Mutations in a minibinder against a TonB C-terminal domain-containing protein from Oxalobacteraceae

Target sequence: MERTPPRTPAAIQLAANIDAYKSLAAQQIMAANGAYTFNGRLPPLLPAIVVLDLSVGPDGELKSVRVHRSRDSEASAAALAAVRRVQELFPPAAHLMHRHARTFDFSETFLFNEQYRFQLRTLSGPQ

Starting binder sequence: NSSELSQAEQDRLFRFLERRFIRRSRREIREAGGAESPEAIIARLRNEAIDLFENPEPVRPYLEQ

Folding the sequences together gives this model.
Amino acid sequence: MERTPPRTPAAIQLAANIDAYKSLAAQQIMAANGAYTFNGRLPPLLPAIVVLDLSVGPDGELKSVRVHRSRDSEASAAALAAVRRVQELFPPAAHLMHRHARTFDFSETFLFNEQYRFQLRTLSGPQ
Amino acid sequence: NSSELSQAEQDRLFRFLERRFIRRSRREIREAGGAESPEAIIARLRNEAIDLFENPEPVRPYLEQ
């Protein structure tokens, strides 16, 4: 019998802080969405911008995702779908949570090109 | 909810930020005279606009018009 494949992003290392957590979570989103992303520079104009609010449980279970701010409903739908394509748990969050919190809440900002392919602001750096 | 933006306010926010980004990009590229590359200016100003879209409090008074 083959071994169960390891669940590894969180097992490799716990995120040291909120910024590291967001980076690991963003990498998981990118990994699930290879056909929907783009490499390279954003267009010269402002992109379509979607701000999502995510909540995860202590073990990384996605509890909710919602659109916080967006002007473009097609981009909003694409951003929500992109998060929901992640089939793994997000990184463990218990060590970053306040003692009585039930969720760890964070945001991610999607930046879309004209073909509605995205980059995640957490990973894109200065553009 | 008084702390959230309506969809109409979000549209106005984006249009305001887009106009601001275009005007400031043109001005700063002209005024830099080569001291900062156009690409660096655009990237910095785009990041400022995205910051304001995420947290619009500094520009909220302009959205009421």

Every structure and every effect on binding described here was predicted by computation, and none was measured.

1. The first mutant carried E39D, in the binder's second helix, where Glu39 only grazed the target's Arg41. It scored level with the starting design, which remained the reference. The shorter Asp39 lay against Arg41 and formed a salt bridge with it. An ion pair exposed to water often gives back little more than it costs to desolvate, which may explain why this one brought no gain.

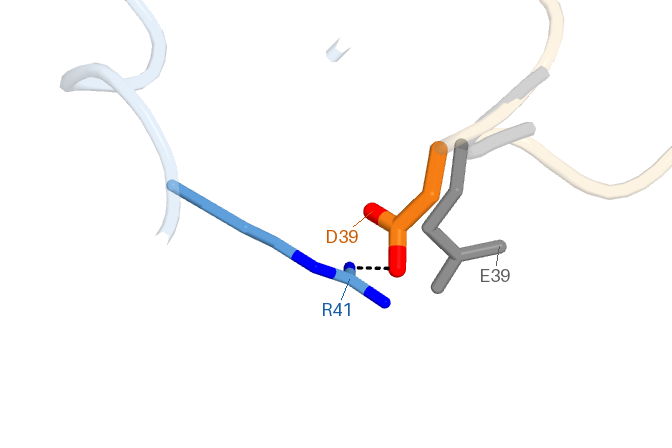
E39D beside the target's Arg41, with the old side chain in gray, the new one in orange and target residues in blue. In every panel, a dashed line is a polar contact in that particular model; the text follows the consensus of the predictions, so the two can differ.

2. D11S removed a negative charge from the first helix, where Asp11 rested against the target's Arg71. The score was essentially unchanged, and the mutation was not kept. Ser11 made only slight contact with Arg71, suggesting that the aspartate had contributed little.

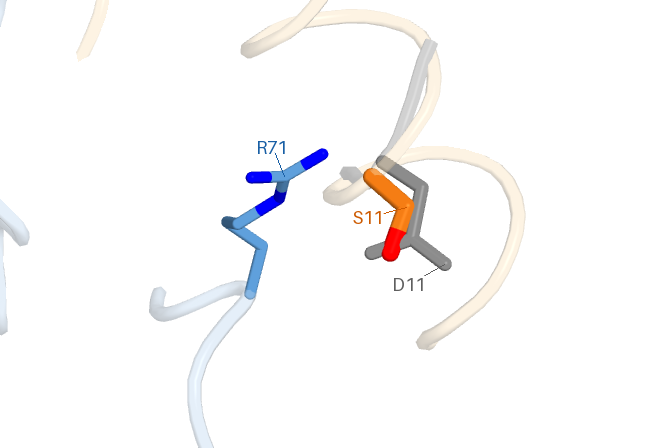
D11S and the target's Arg71.

3. A49I and I50Y enlarged adjacent residues of the second helix. Ala49 had touched the target's Leu46, and Ile50 its Leu111 and Arg121. This mutant scored below the reference. Ile49 still met Leu46, while Tyr50 kept the old partners and added the target's Leu42, Pro47 and Ile49. Elsewhere, the binder's Leu5 lost the target's Arg69, and the binder's Arg46 lost Pro47. The extra bulk may have disturbed the fit, though neither mutation could be blamed alone.

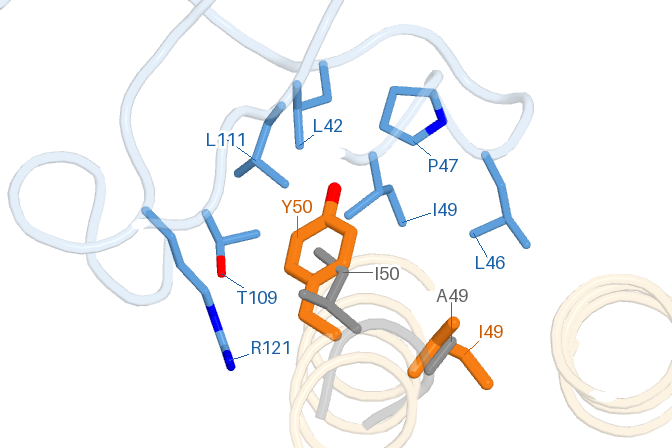
I50Y and A49I among the target's Leu42, Leu46, Pro47, Ile49, Leu111 and Arg121.

4. E54D shortened a well-connected residue of the second helix. Glu54 hydrogen-bonded to the target's Thr109, lay against Arg121 in a salt bridge, and used its own backbone to bond to Arg69. The mutant fell below the reference. Asp54 kept the bonds to Arg69 and Thr109 but no longer reached Arg121, and the binder's Asn47 also lost its backbone bond to that arginine. Since the charge was the same, glutamate's extra methylene was probably needed to span the gap.

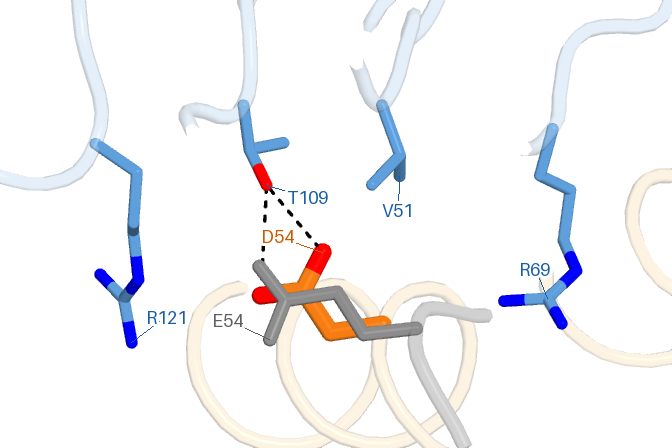
E54D with the target's Val51, Arg69, Thr109 and Arg121.

5. L13E and F53D each exchanged a hydrophobic residue for an acid. Leu13, in the first helix, just brushed the target's Arg69. Phe53, in the second, nestled against the target's Ile49, Val51, Arg69 and Ser70 and made a backbone hydrogen bond to Arg69. The pair scored far below the reference, and the binder could not be placed reliably on the target. Putting a carboxylate where a ring had covered nonpolar side chains was the likelier cause, but Glu13 may have contributed.

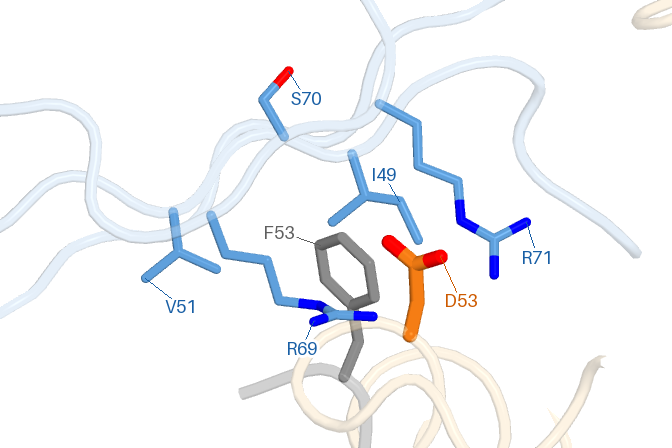
F53D facing the target's Ile49, Val51, Arg69, Ser70 and Arg71.

6. Q10T altered a first-helix glutamine that leaned on the target's Arg69 and hydrogen-bonded to the backbone of Ser70. The mutant scored above the reference and took its place. Thr10 gave up the hydrogen bond but lay against both Arg69 and Arg71. A compact, branched side chain may suit the nonpolar stems of these arginines better than a long, flexible amide, which loses more freedom when held in place.

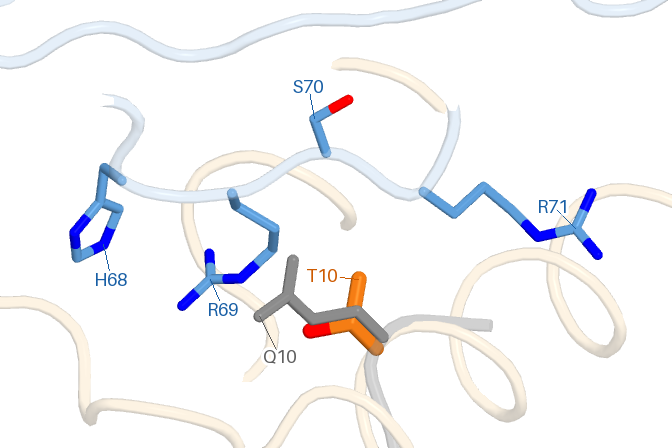
Q10T next to the target's His68, Arg69, Ser70 and Arg71.

7. The next mutant combined S2D with T10Q. Ser2, in the binder's N-terminal loop, lightly touched the target's His68 and Arg69, while Thr10 sat against Arg69 and Arg71. Its score dropped below the reference, so Thr10 stayed. Gln10 recovered the bond to Ser70 but left Arg71, Asp2 found no lasting partner, and the binder's Ser3 lost a backbone bond to Arg69. The result agreed with the preference for threonine in mutant 6, although any effect of Asp2 could not be separated out.

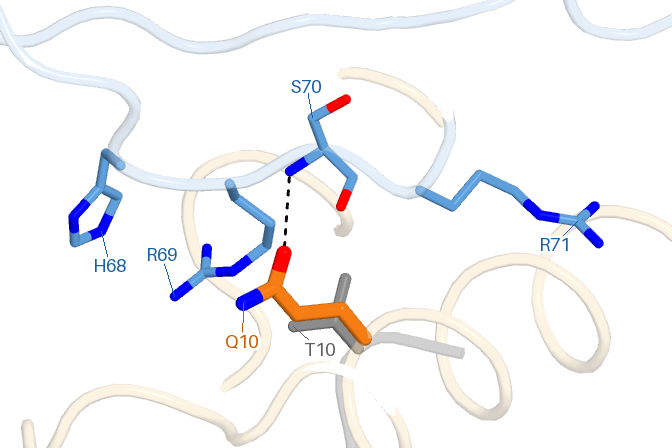
T10Q alongside the target's His68, Arg69, Ser70 and Arg71.

8. D11G and F21Y both lay in the first helix. In the current reference, Asp11 formed a salt bridge with the target's Arg71, and Phe21 covered its Leu45 and Leu46. The mutant scored about the same and was set aside. Gly11 had no stable contact, whereas Tyr21 kept both leucines and added a hydrogen bond to the backbone of the target's Pro44. Either both mutations mattered little or their effects cancelled.

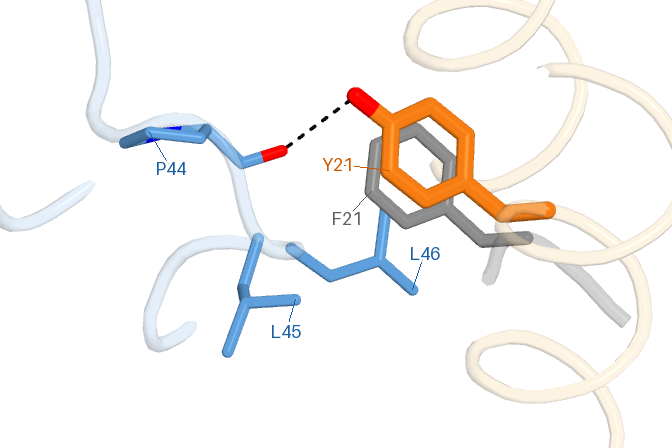
F21Y against the target's Pro44, Leu45 and Leu46.

9. E4D and A43N changed the N-terminal loop and the second helix, respectively. Glu4 skimmed the target's Arg66 and Arg69, and Ala43 touched its Gln127. No clear difference in score emerged, and the reference stood. Asp4 made no persistent contact, while Asn43 met Gln127 as alanine had. Both sites appeared peripheral enough to accept these modest changes.

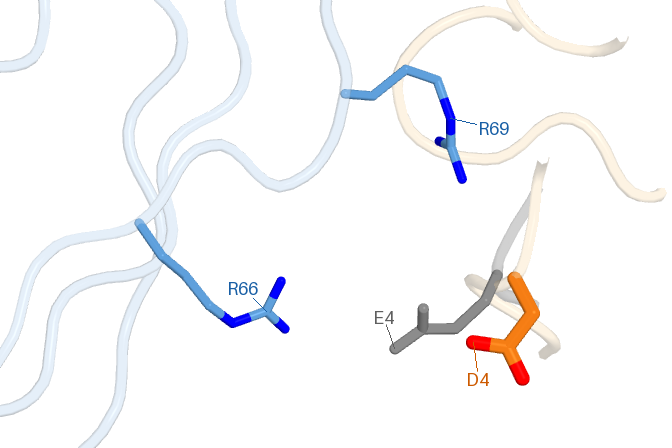
E4D with the target's Arg66 and Arg69.

10. F14L was paired with E54N. Phe14, in the first helix, contacted the target's Leu46 and Arg71, and Glu54 linked its Arg69, Thr109 and Arg121. This combination scored far below the reference. Leu14 retained only Arg71. Asn54 preserved the bonds to Arg69 and Thr109 but, being short and neutral, lost both the contact and the salt bridge with Arg121. That loss echoed mutant 4, and the steeper fall could reflect the missing charge, the missing ring at position 14, or both.

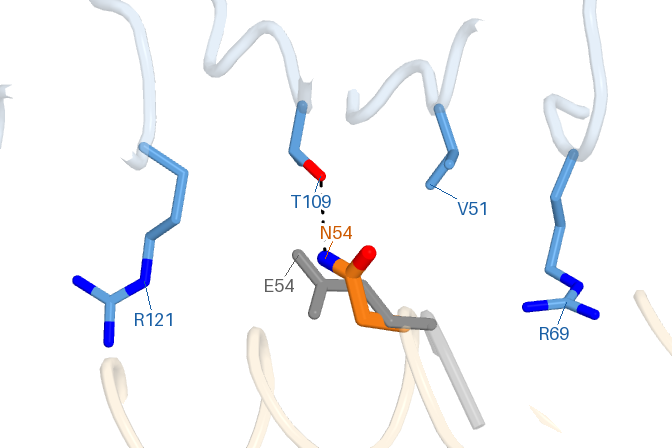
E54N near the target's Val51, Arg69, Thr109 and Arg121.

11. A49R and P56G came next. Ala49 faced the target's Leu46, and Pro56, in the loop after the second helix, rested on its Arg69. The score fell far below the reference, with no dependable model of the complex. A long, charged arginine would plausibly fit poorly beside a leucine, and glycine would remove both proline's contact surface and its rigidity. Either could have accounted for the result.

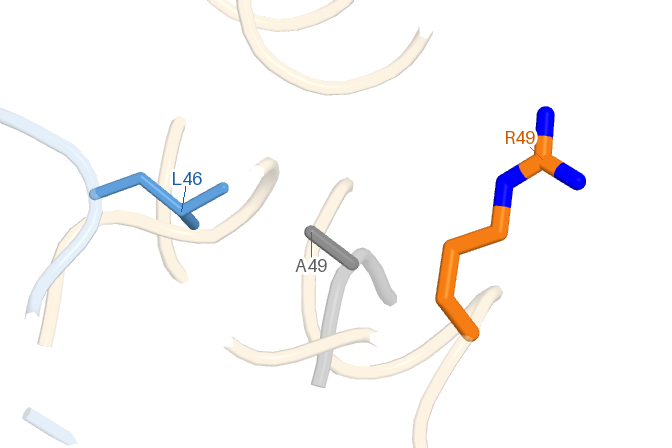
A49R beside the target's Leu46, with the mutant superimposed on the reference pose.

12. L17F introduced an aromatic ring into the first helix, where Leu17 made only glancing contact with the target's Leu46. This single mutation scored far below the reference. Phe17 had no consistent target partner. The binder's Phe14 and Phe21 lost Leu46, which met the binder's Arg46 and Ile50 instead. These shifts did not fully explain so large a drop, but the ring may have upset the packing between the binder's helices.

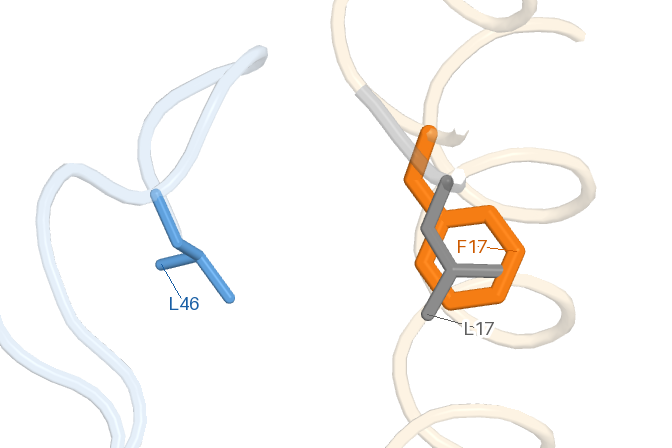
L17F and the target's Leu46.

13. F53W enlarged the ring that sat against the target's Ile49, Val51, Arg69 and Ser70. The mutant scored on a par with the reference, and phenylalanine was retained. Trp53 lost Val51 but kept the other partners and the backbone bond to Arg69, and it gained a hydrogen bond to the backbone of Ile49. The site evidently had room for either aromatic residue, with the new bond perhaps offsetting the lost packing.

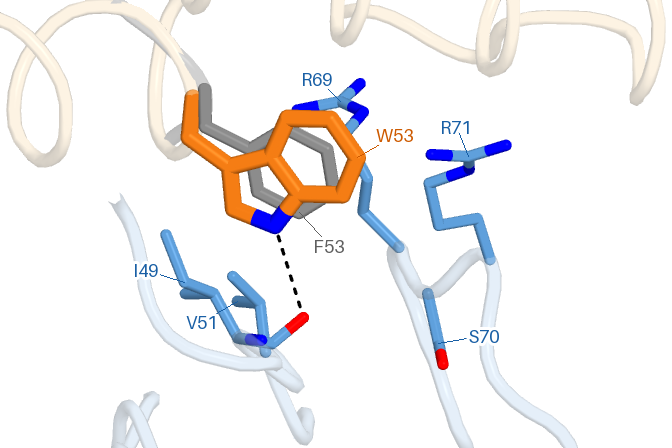
F53W among the target's Ile49, Val51, Arg69, Ser70 and Arg71.

14. L17W again replaced the leucine at the edge of the target's Leu46. The mutant came in far below the reference. Trp17 did reach the target's Leu45, but the binder's Phe14 lost Leu46, Asp11 lost its salt bridge to Arg71, and Gln7 lost its hydrogen bond to the backbone of Ser70. Together with mutant 12, this suggested that a large ring at position 17 unsettles the first helix, even when it finds a contact of its own.

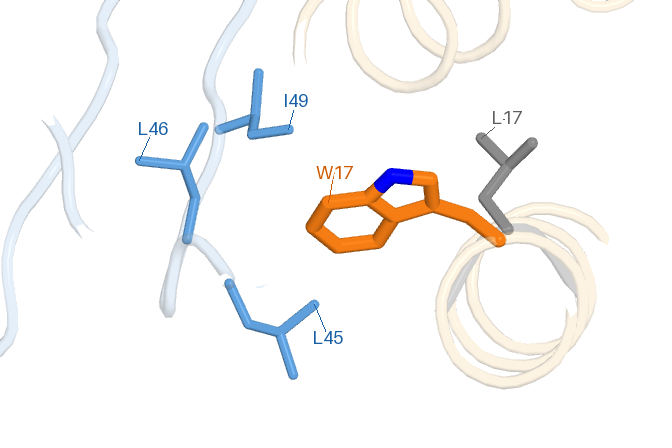
L17W with the target's Leu45, Leu46 and Ile49.

15. D11S was repeated in the Thr10 background, where Asp11 was salt-bridged to the target's Arg71. The score matched the reference, which was left unchanged. Ser11 scarcely reached Arg71, and the binder's Gln7 again let go of the target's Ser70. As in mutant 8, both interactions appeared dispensable, so their loss was unlikely to explain mutant 14 by itself.

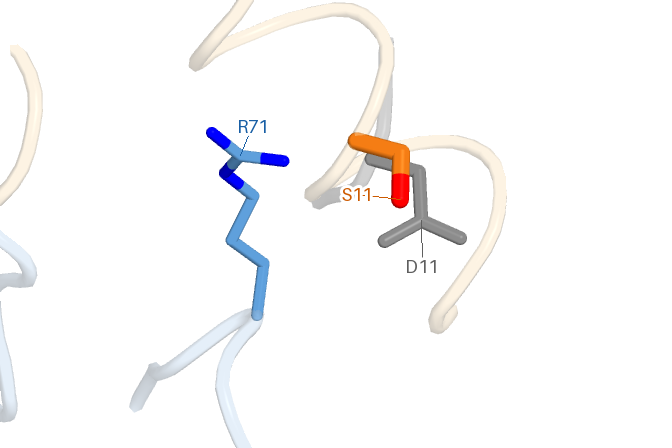
D11S opposite the target's Arg71.

16. A49I was combined with E54R. Ala49 adjoined the target's Leu46, while Glu54 bonded to its Arg69 and Thr109 and paired with Arg121. The mutant scored far below the reference, and its position on the target was uncertain. Reversing the charge would replace attraction to Arg121 with repulsion, a likely cause given the other results at position 54. However, Ile49 had also appeared in the lower-scoring mutant 3 and could have shared responsibility.

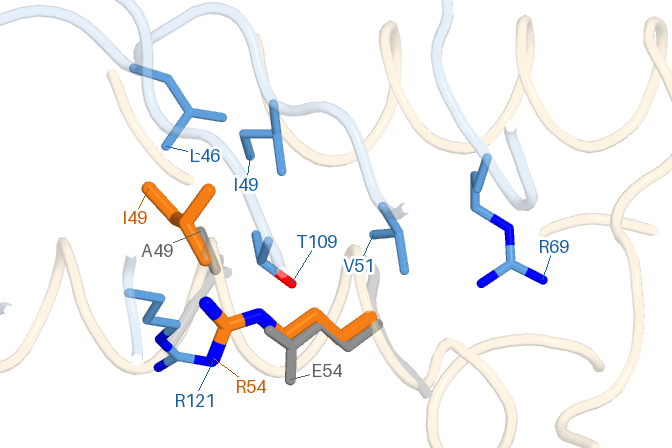
E54R and A49I, with the mutant superimposed on the reference pose, near the target's Leu46, Arg69, Thr109 and Arg121.

17. S3E and E18R changed the N-terminal loop and the first helix. Ser3 made a backbone hydrogen bond to the target's Arg69, and Glu18 had marginal contact with its Leu46. This mutant scored above the reference, and both mutations were carried forward. Glu3 only brushed Arg69, while Arg18 settled against the target's Leu45. The binder's Thr10 and Ile42 gained the target's Ser70 and Pro44, respectively, and the binder's Arg46 met Leu46 as Phe14 and Phe21 left it. Arginine's long stem may have covered Leu45, and Glu3 may have suited the basic surface nearby, but neither was tested alone. Similar shifts around Leu46 had occurred in mutant 12, so they did not explain the gain.

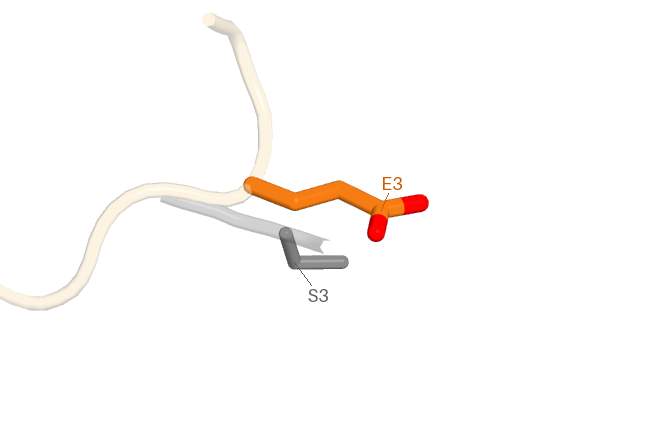
S3E, with no target residue near enough to be drawn.

18. E4Q neutralized Glu4, which in the new reference formed a salt bridge with the target's Arg66. The score hardly moved, and the mutation was not adopted. Gln4 lost the ion pair and rested against the target's His68 instead. The N-terminal loop seemed able to trade one surface contact for another at little cost.

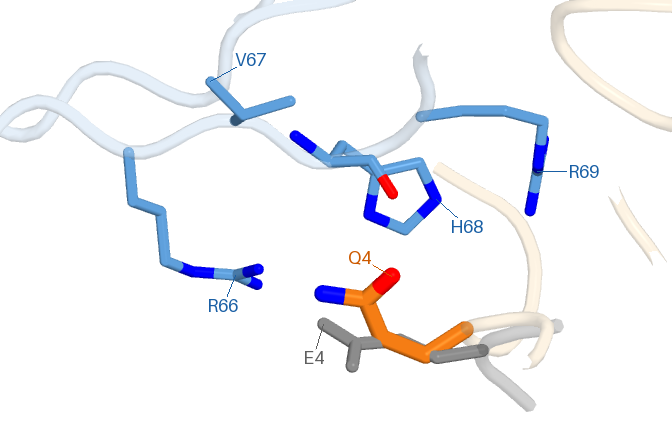
E4Q beside the target's Arg66, Val67, His68 and Arg69.

19. E4D was paired with R46Y. Glu4 was bridged to the target's Arg66. The binder's Arg46, in the second helix, lay against the target's Leu42 and Leu46 and hydrogen-bonded to the backbones of Pro43 and Gln127. The mutant scored level with the reference and did not replace it. Asp4 merely grazed His68. Tyr46 kept the leucines and the bond to Pro43 and lay against Pro44, Pro47 and Gln127, but the binder's Phe21 and Ile42 lost their contacts with that proline-rich loop. Coverage was apparently redistributed without net benefit.

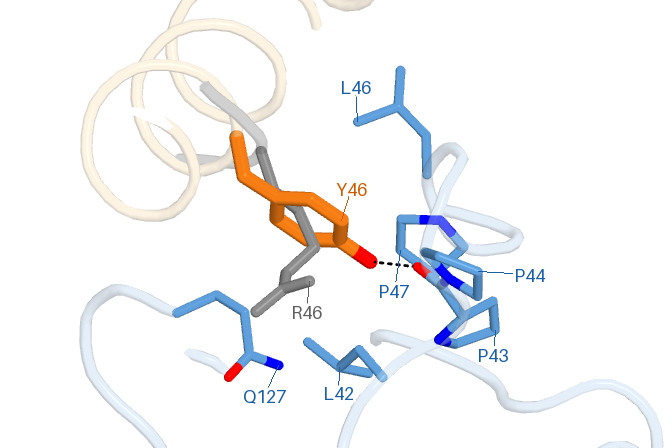
R46Y among the target's Leu42, Pro43, Pro44, Leu46, Pro47 and Gln127.

The best design was mutant 17, which carried S3E, Q10T and E18R. It scored far above the starting design, and its interface was predicted with confidence.

Final binder sequence: NSEELSQAETDRLFRFLRRRFIRRSRREIREAGGAESPEAIIARLRNEAIDLFENPEPVRPYLEQ

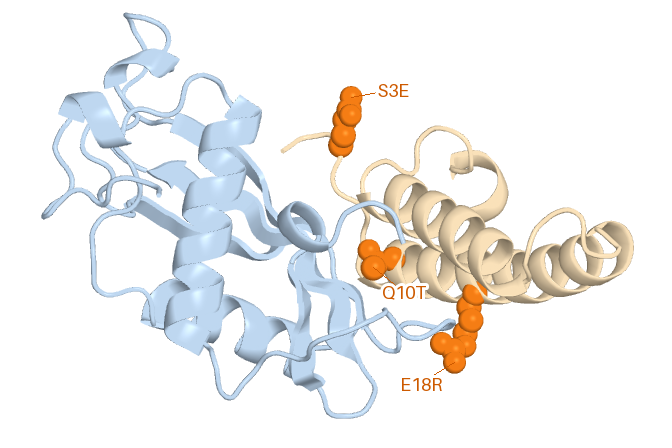
The final complex, with the target in pale blue, the binder in pale orange and the side chains that differ from the start as orange spheres.

Against this target, the predictions favored an interface built around the end of the binder's second helix. Position 54 was best served by glutamate, with the length and charge to pair with the target's Arg121 while bonding to Thr109. Position 53 suited an aromatic ring, phenylalanine or tryptophan, against the target's Ile49 and Arg69, and the backbones of both binder residues bonded to Arg69. The binder's Asn47, Ile50 and Asp51 completed the contacts around Arg121. In the first helix, the predictions preferred threonine to glutamine at position 10, beside the target's Ser70 and Arg71. The target's loop from Leu42 to Leu46 was covered by the binder's Arg18, Phe21, Ile22, Ile42 and Arg46, although support for Arg18 came only together with Glu3.

The predictions most clearly disfavored large aromatic residues at binder position 17 and a shorter acid at 54. With less certainty, because the mutations came in pairs, they argued against a neutral or positive residue at 54, acids at 13 and 53, added bulk at 49 and 50, leucine at 14 and glycine at 56. Salt bridges from positions 4, 11 and 39 made little difference to predicted binding, and additional contacts alone were no guide to a better design.